Reshaping a minibinder against putative odorant binding protein 83

The binder covered a mostly helical surface of putative odorant binding protein 83, from chalcid wasps, where methionines and other hydrophobic side chains lie alongside lysine-bearing loops.

Target sequence: MRLTLQLITLVSLVAIFKTTESKMTMDQIKNTLKPFKNSCIKKISPDVAMVEATKSGQFPEDATLMCFLKCVLSMMKVMKNGEILLPSIMQQIDIMMPDEYVETMKEICTNCYEMSLKVDDACEKAYVFVKCYYNTNSELYFFP

Starting binder, a helical protein of 64 residues: QSKEEKAEMIINFARQQLKNDDDDEDEDEEDRAIFVQFMAKILASIVGGDPEEVAAALKALLAQ

A model of the two together, with the target as the first chain:
């Protein structure tokens, strides 16, 4: 009953406000993830230049970089207890990606999830997943 | 997908993640606040309006 009332309240607010059909752009998505990046830099103390280099496809095999990537995935609620949560990833794609990219993004994440299963360490698992994502489609890459 | 369906998906996903009362050593109150703000920005992109007002509404919904 409470959830239904709260959804009705949200629907009423949408009807009052002028609505748009636009979803977030890739740049808006990247900007929205900056607080996760900043928090993980504080927690992990990675080489910030190395973190920035991933945006251009540089993925050195540095243990601190790997744990930074694990930190970001964990804060996004797509990694927990050393496991990448594919169902959570699929839900986030449905929520935030433009419709034309949804199926492509799901395919990328499924394949990279499977590749990540080849390693057991959580930080390495995150690194394998994120690097695989970049190498598969850098134009849809949005990790901080 | 309608805006209402997406808004419901966003709220349900946030509730599900915040209900996970577990031993994740990276989880703390600051991390929850950052995640809630992230979900609120996504929600605001769907429903429109002032993002800060949407974030306050979302926080109130999740506190119940």
């Amino acid at each position: 009953m409470r959830l239904t009332l709260q959804l009705i309240t949200l629907v009423s607010l949408v009807a009052i406000f002028k609505t748009t059909e636009s979803k977030m752009t890739m740049d808006q998505i990247k900007n929205t993830l900056k607080p996760f990046k900043n928090s993980c830099i504080k927690k992990i103390s990675p080489d910030v230049a190395m973190v920035e280099a991933t945006k251009s496809g540089q993925f050195p095999e540095d243990a601190t970089l790997m744990c930074f990537l694990k930190c970001v995935l964990s804060m996004m609620k797509v990694m927990k207890n050393g496991e990448i949560l594919l169902p959570s990833i699929m839900q986030q794609i449905d929520i935030m990606m433009p419709d034309e990219y949804v199926e492509t993004m799901k395919e990328i994440c499924t394949n990279c999830y499977e590749m990540s299963l080849k390693v057991d360490d959580a930080c390495e698992k995150a690194y394998v997943f994120v690097k695989c994502y970049y190498n598969t489609n850098s134009e849809l890459y949005f990790f901080p | 997908q309608s805006k209402e369906e997406k808004a419901e998906m966003i709220i349900n996903f946030a509730r599900q993640q915040l209900k996970n009362d577990d031993d994740d050593e990276d989880e703390d109150e600051e991390d929850r606040a950052i995640f809630v703000q992230f979900m609120a920005k996504i929600l605001a992109s769907i429903v429109g309006g002032d993002p800060e007002e949407v974030a306050a509404a979302l926080k109130a919904l999740l506190a119940q």

All structures and binding outcomes here were predicted by computer rather than measured. Each design was made from, and compared with, the best sequence so far, called the parent sequence. Residues belong to the binder unless assigned to the target.

The first design was p.Asp31Ala+p.Phe38Asp+p.Gly49Arg. In helix 2, Asp31 formed a salt bridge with target Lys43 and touched target Met75, while Phe38 lay against target Thr32, Leu33, Phe36 and Met96. Loop residue Gly49 had no steady contact. Under these substitutions, predicted binding was far worse. The binder could not be placed reliably, plausibly because a charge now faced a hydrophobic patch.

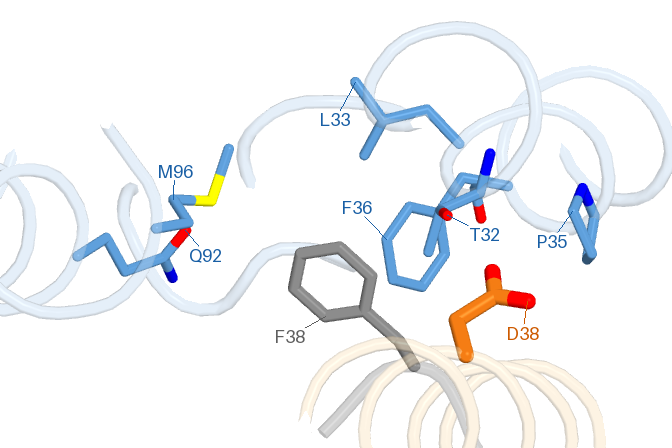
The p.Phe38Asp substitution laid onto the parent's pose, with the old side chain gray, the new one orange and target residues, including Leu33, Phe36 and Met96, blue. In every panel, a dashed line is a polar contact in that particular model; the text follows the consensus of the predictions, so the two can differ.

In p.Glu8Arg+p.Gln17Glu+p.Asp31Leu, Asp31 changed along with two helix 1 residues: Glu8, without a steady partner, and Gln17, which touched target Lys77. With this combination, the binder likely ranked far below the parent sequence. Glu17 still touched target Lys77, and Leu31 kept target Met75 but lost the salt bridge. Leucine may have suited this partly polar edge poorly, though no substitution was isolated.

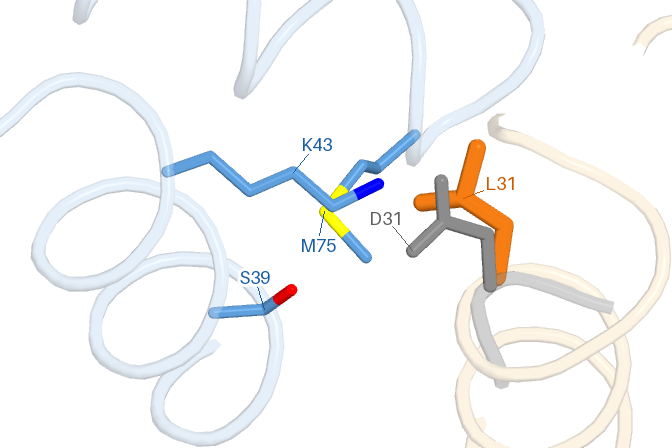
The p.Asp31Leu substitution beside target Ser39, Lys43 and Met75.

The substitution p.Gln64Leu altered the C-terminal residue, which had no lasting contact. For predicted binding, it was inconsequential. Leu64 reached target Leu3, but a contact between chain ends probably offered little stability.

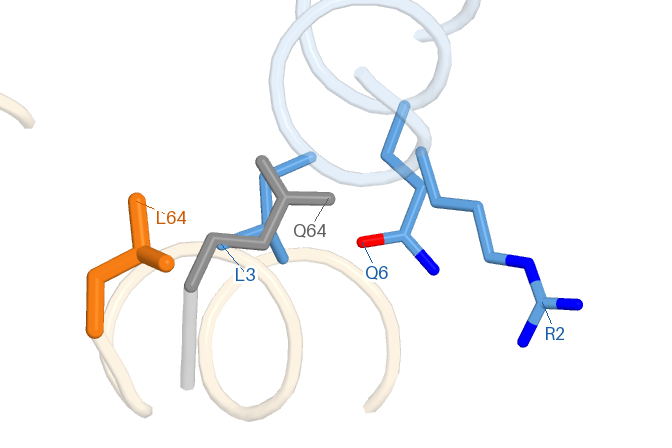
The p.Gln64Leu substitution near target Arg2, Leu3 and Gln6.

Next, p.Phe38Asn replaced only the ring lying against target Thr32, Leu33, Phe36 and Met96. This variant, set against the parent sequence, was a weaker predicted binder. Asn38 kept target Thr32 and Phe36 but lost the others, suggesting that a small polar amide could not cover the hydrophobic patch.

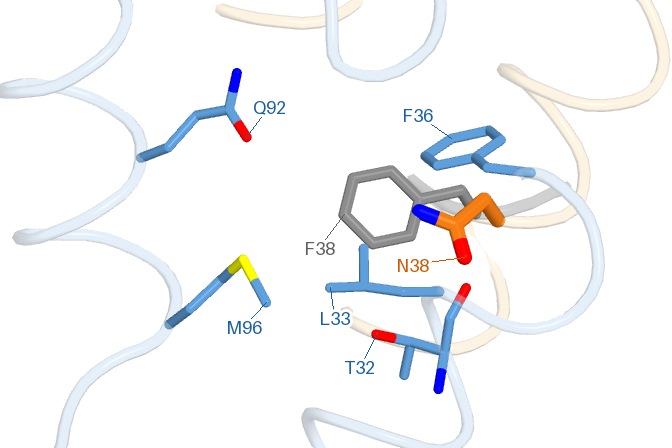
The p.Phe38Asn substitution facing target Thr32, Leu33, Phe36 and Met96.

Before p.Met9Lys+p.Asn20Asp+p.Leu61Thr, Met9 in helix 1 rested on target Asp94, Asn20 grazed target Lys80, and Leu61 in helix 3 had no steady partner. When these substitutions went in, predicted affinity held. Lys9 only brushed target Ile95, while Asp20 made a backbone hydrogen bond to target Lys80, so small losses and gains may have cancelled.

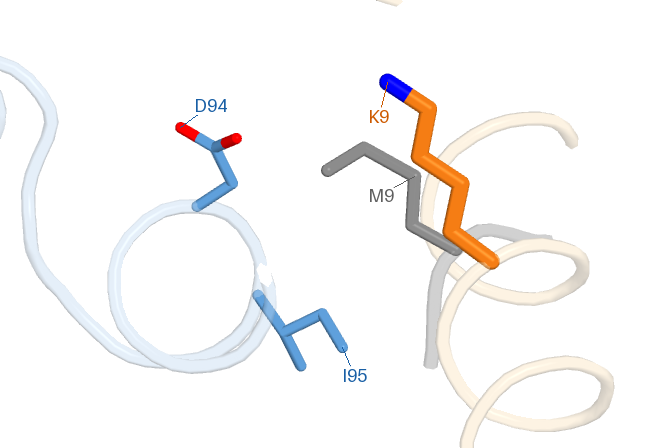
The p.Met9Lys substitution beside target Asp94 and Ile95.

The substitution p.Ile34Leu changed a helix 2 residue touching target Pro35, Phe36 and Met75. Under it, predicted binding was better, and this design became the parent sequence. Leu34 retained only target Phe36 and Met75, so added contacts did not explain the gain. Leucine branches farther from the backbone than isoleucine and may have sat more comfortably in the helix.

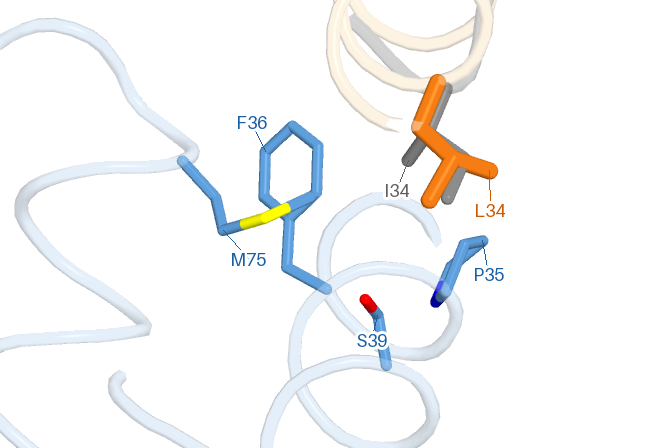
The p.Ile34Leu substitution near target Pro35, Phe36 and Met75.

In p.Ile11Arg+p.Gln16Leu+p.Phe38Leu, the old Ile11 had no steady partner, Gln16 grazed target Gln91, and Phe38 touched its usual patch plus target Gln92. With these substitutions, the binder likely ranked far below the parent sequence. Leu38 lost target Gln92 and Met96, and neither Arg11 nor Leu16 engaged the target. Leucine perhaps lacked the ring's reach, although Arg11 could also have disturbed the binder's fold.

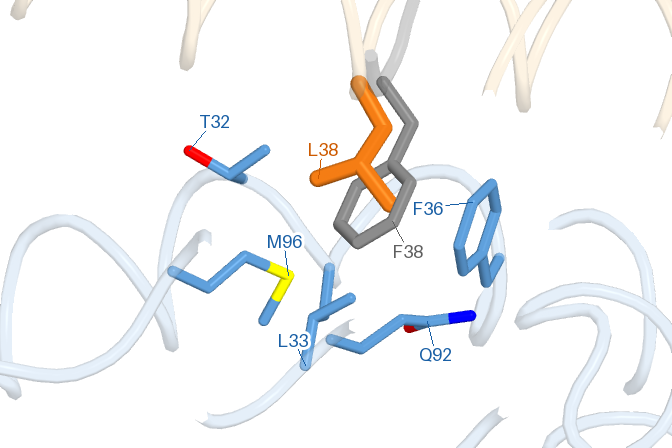
The p.Phe38Leu substitution facing target Leu33, Phe36, Gln92 and Met96.

The design p.Lys41Arg+p.Leu43Ile+p.Ile46Val made conservative changes in helix 2, where Lys41 touched target Thr32 and the other two lacked steady contacts. For predicted binding, the combination was harmful. Arg41 still met target Thr32, but the binder shifted on the target. Altered packing within the binder may have been responsible.

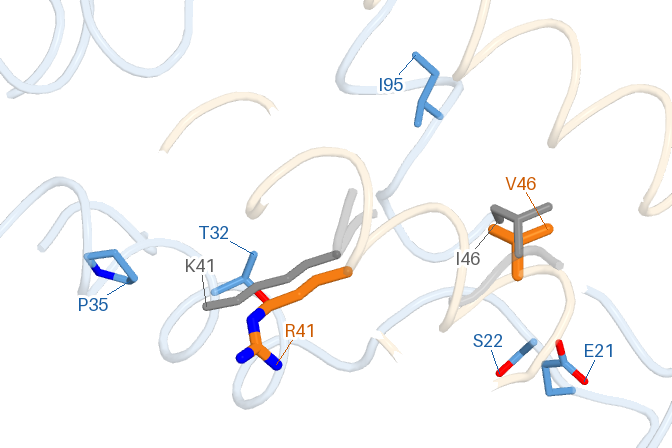
The p.Lys41Arg+p.Ile46Val substitutions with target Glu21, Ser22 and Thr32.

The substitution p.Phe13Tyr added a hydroxyl to a helix 1 ring resting on target Ser88, Gln91 and Ile95. The variant was predicted to be an equivalent binder to the parent sequence. Tyr13 kept those contacts and hydrogen-bonded to target Gln92, perhaps only repaying the cost of taking the hydroxyl out of water.

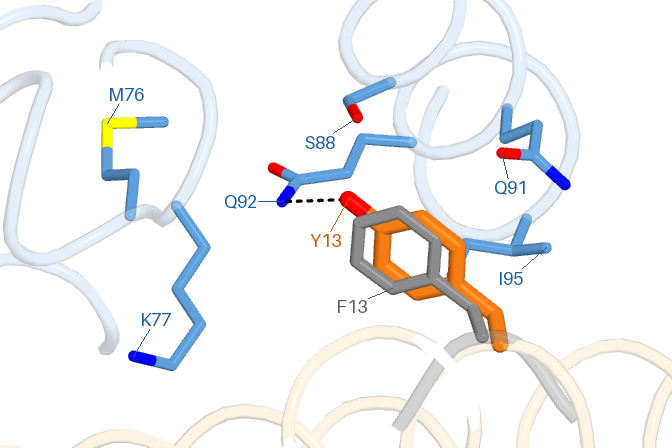
The p.Phe13Tyr substitution among target Ser88, Gln91, Gln92 and Ile95.

Of the helix 1 residues changed by p.Met9Tyr+p.Ile11Leu+p.Arg15Ala, only Met9 had a steady partner, now target Ile95. When these substitutions went in, predicted affinity fell sharply. Tyr9 touched target Ile95 and hydrogen-bonded to target Gln91, but the pose moved. The bulky ring may have displaced the binder, or Ile11 and Arg15 may have supported its fold.

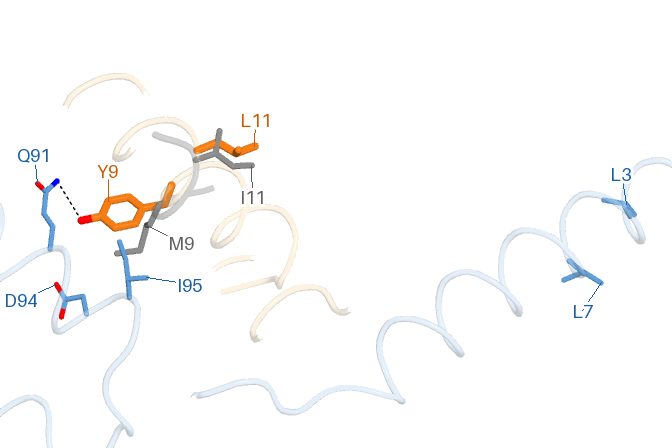
The p.Met9Tyr+p.Ile11Leu substitutions with target Gln91, Asp94 and Ile95.

Before p.Lys3Phe+p.Ile42Leu+p.Ser45Asn, Lys3 had no steady contact, while Ile42 and Ser45 in helix 2 touched target Met96 and Met24, respectively. Under these substitutions, predicted binding was essentially unaffected. Leu42 added target Met24 and Ile95, Asn45 made a backbone hydrogen bond to target Ser22, and Phe3 found no partner. Why the extra contacts brought no gain was unclear.

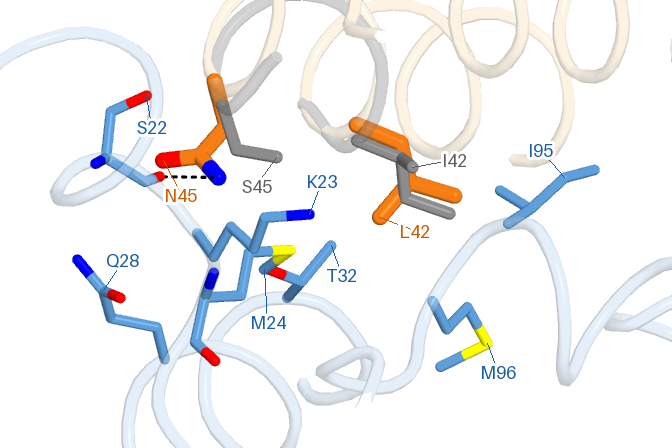
The p.Ile42Leu+p.Ser45Asn substitutions near target Ser22, Met24, Ile95 and Met96.

The design p.Lys6Leu+p.Asp21Ile+p.Asp31Ser replaced residues that formed salt bridges with target Asp99, Lys77 and Lys43, respectively. With these substitutions, the binder likely ranked above the parent sequence, and all three were carried forward. Leu6 in helix 1 settled against target Lys23 and Ile95, Ile21 had no steady contact, and Ser31 kept target Met75. The binder's acidic loop also gained bonds to target Lys77 and Asn81. Exposed salt bridges are often worth little, so the new packing and loop contacts may have outweighed them.

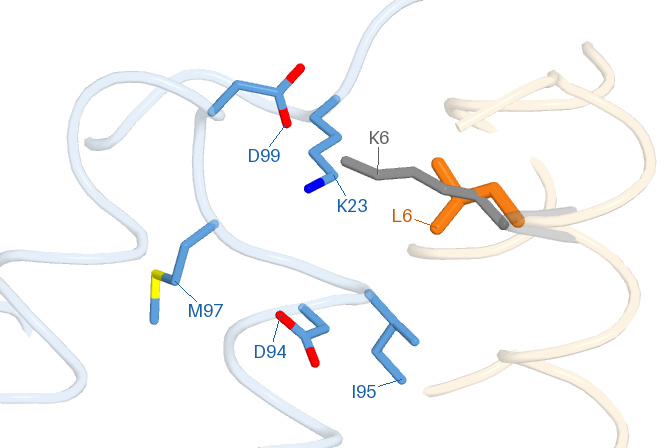
The p.Lys6Leu substitution beside target Lys23, Ile95 and Asp99.

On this new parent sequence, p.Phe13Tyr recurred, with Phe13 touching target Ser88, Gln91, Gln92 and Ile95. For predicted binding, it was again inconsequential. The hydrogen bond to target Gln92 returned while Phe38 lost contact with that residue, possibly an even trade.

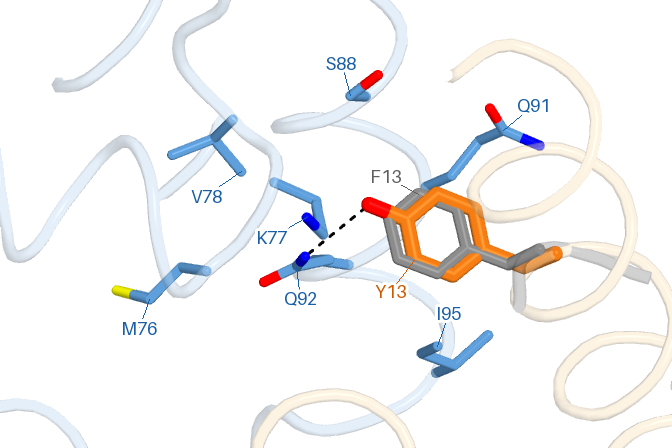
The p.Phe13Tyr substitution with target Lys77, Ser88, Gln91, Gln92 and Ile95.

In p.Met9Glu+p.Phe13Tyr+p.Phe35Trp, that substitution joined changes at Met9, which touched target Ile95, and Phe35 in helix 2, which lay on target Met76 and Lys77. Set against the parent sequence, the variant was an equivalent predicted binder. Tyr13 again bonded to target Gln92, and Trp35 hydrogen-bonded to the backbone of target Met76. Glu9 sat near target Asp94, where repulsion may have offset any benefit.

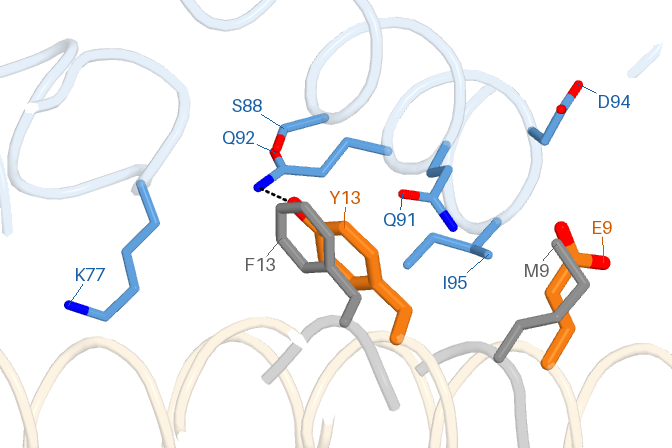
The p.Met9Glu+p.Phe13Tyr substitutions near target Gln92, Asp94 and Ile95.

The design p.Gln1Met+p.Lys3Arg+p.Glu8Gln altered the N-terminal region, where Lys3 grazed target Thr19 and the others had no steady partners. When these substitutions went in, predicted affinity held. Arg3 hydrogen-bonded to the backbone of target Phe17, a contact probably too peripheral to matter.

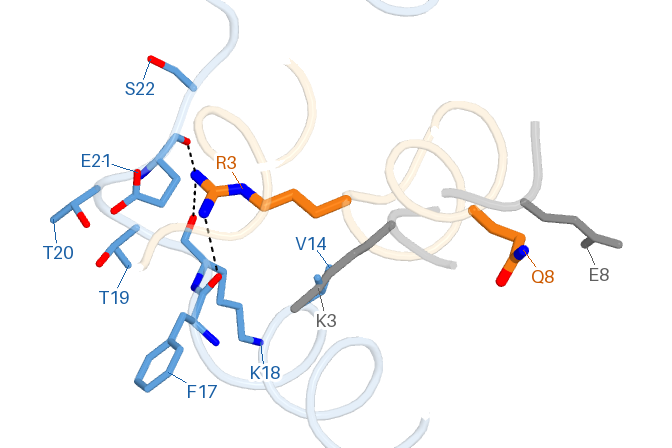
The p.Lys3Arg+p.Glu8Gln substitutions with target Phe17, Thr19 and Glu21.

Before p.Lys3Arg+p.Phe35Trp+p.Ser45Ala, Lys3 brushed target Thr19, Phe35 lay on target Met76 and Lys77, and Ser45 skimmed target Glu21 through Met24. Under these substitutions, predicted binding was better, and all three were kept. Arg3 rested on target Glu21, Trp35 added its hydrogen bond to the backbone of target Met76, and Ala45 bonded backbone to backbone with target Ser22. Tryptophan's ring nitrogen and alanine's preference for helices may both have helped. Arg3 and Trp35 had each appeared in neutral designs, however, and Ala45 was never tested alone, so the credit belonged to the combination.

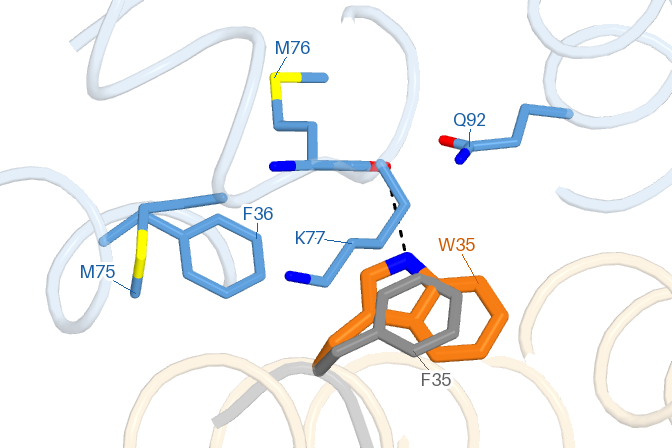
The p.Phe35Trp substitution beside target Met75, Met76 and Lys77.

That design was the best overall and was predicted to bind far better than the start. It carried p.Lys3Arg+p.Lys6Leu+p.Asp21Ile+p.Asp31Ser+p.Ile34Leu+p.Phe35Trp+p.Ser45Ala.

Final sequence: QSREELAEMIINFARQQLKNIDDDEDEDEESRALWVQFMAKILAAIVGGDPEEVAAALKALLAQ

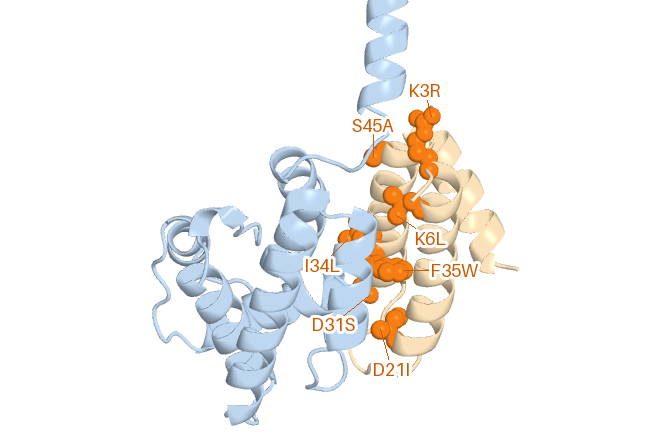
The final complex, with the target pale blue, the binder pale orange and side chains that differ from the start as orange spheres.

The predictions favored a hydrophobic face on helix 2: Phe38 spanning target Thr32, Leu33, Phe36 and Met96, Leu34 on target Phe36 and Met75, an aromatic ring at position 35 on target Met76 and Lys77, and isoleucine or leucine at position 42 on target Met96. On helix 1, they favored Leu6, Met9, Ile10 and either phenylalanine or tyrosine at position 13, gathered around target Ile95. At the edges, the preferred design had small residues at positions 31 and 45 and an acidic loop facing target Lys43, Lys70, Lys77 and Lys80.

The predictions argued most clearly against smaller or polar residues at position 38. Combinations that replaced Ile11, put leucine at position 31 or shifted the pose also fared poorly, and an extra hydrogen bond or peripheral contact was seldom enough to improve predicted binding.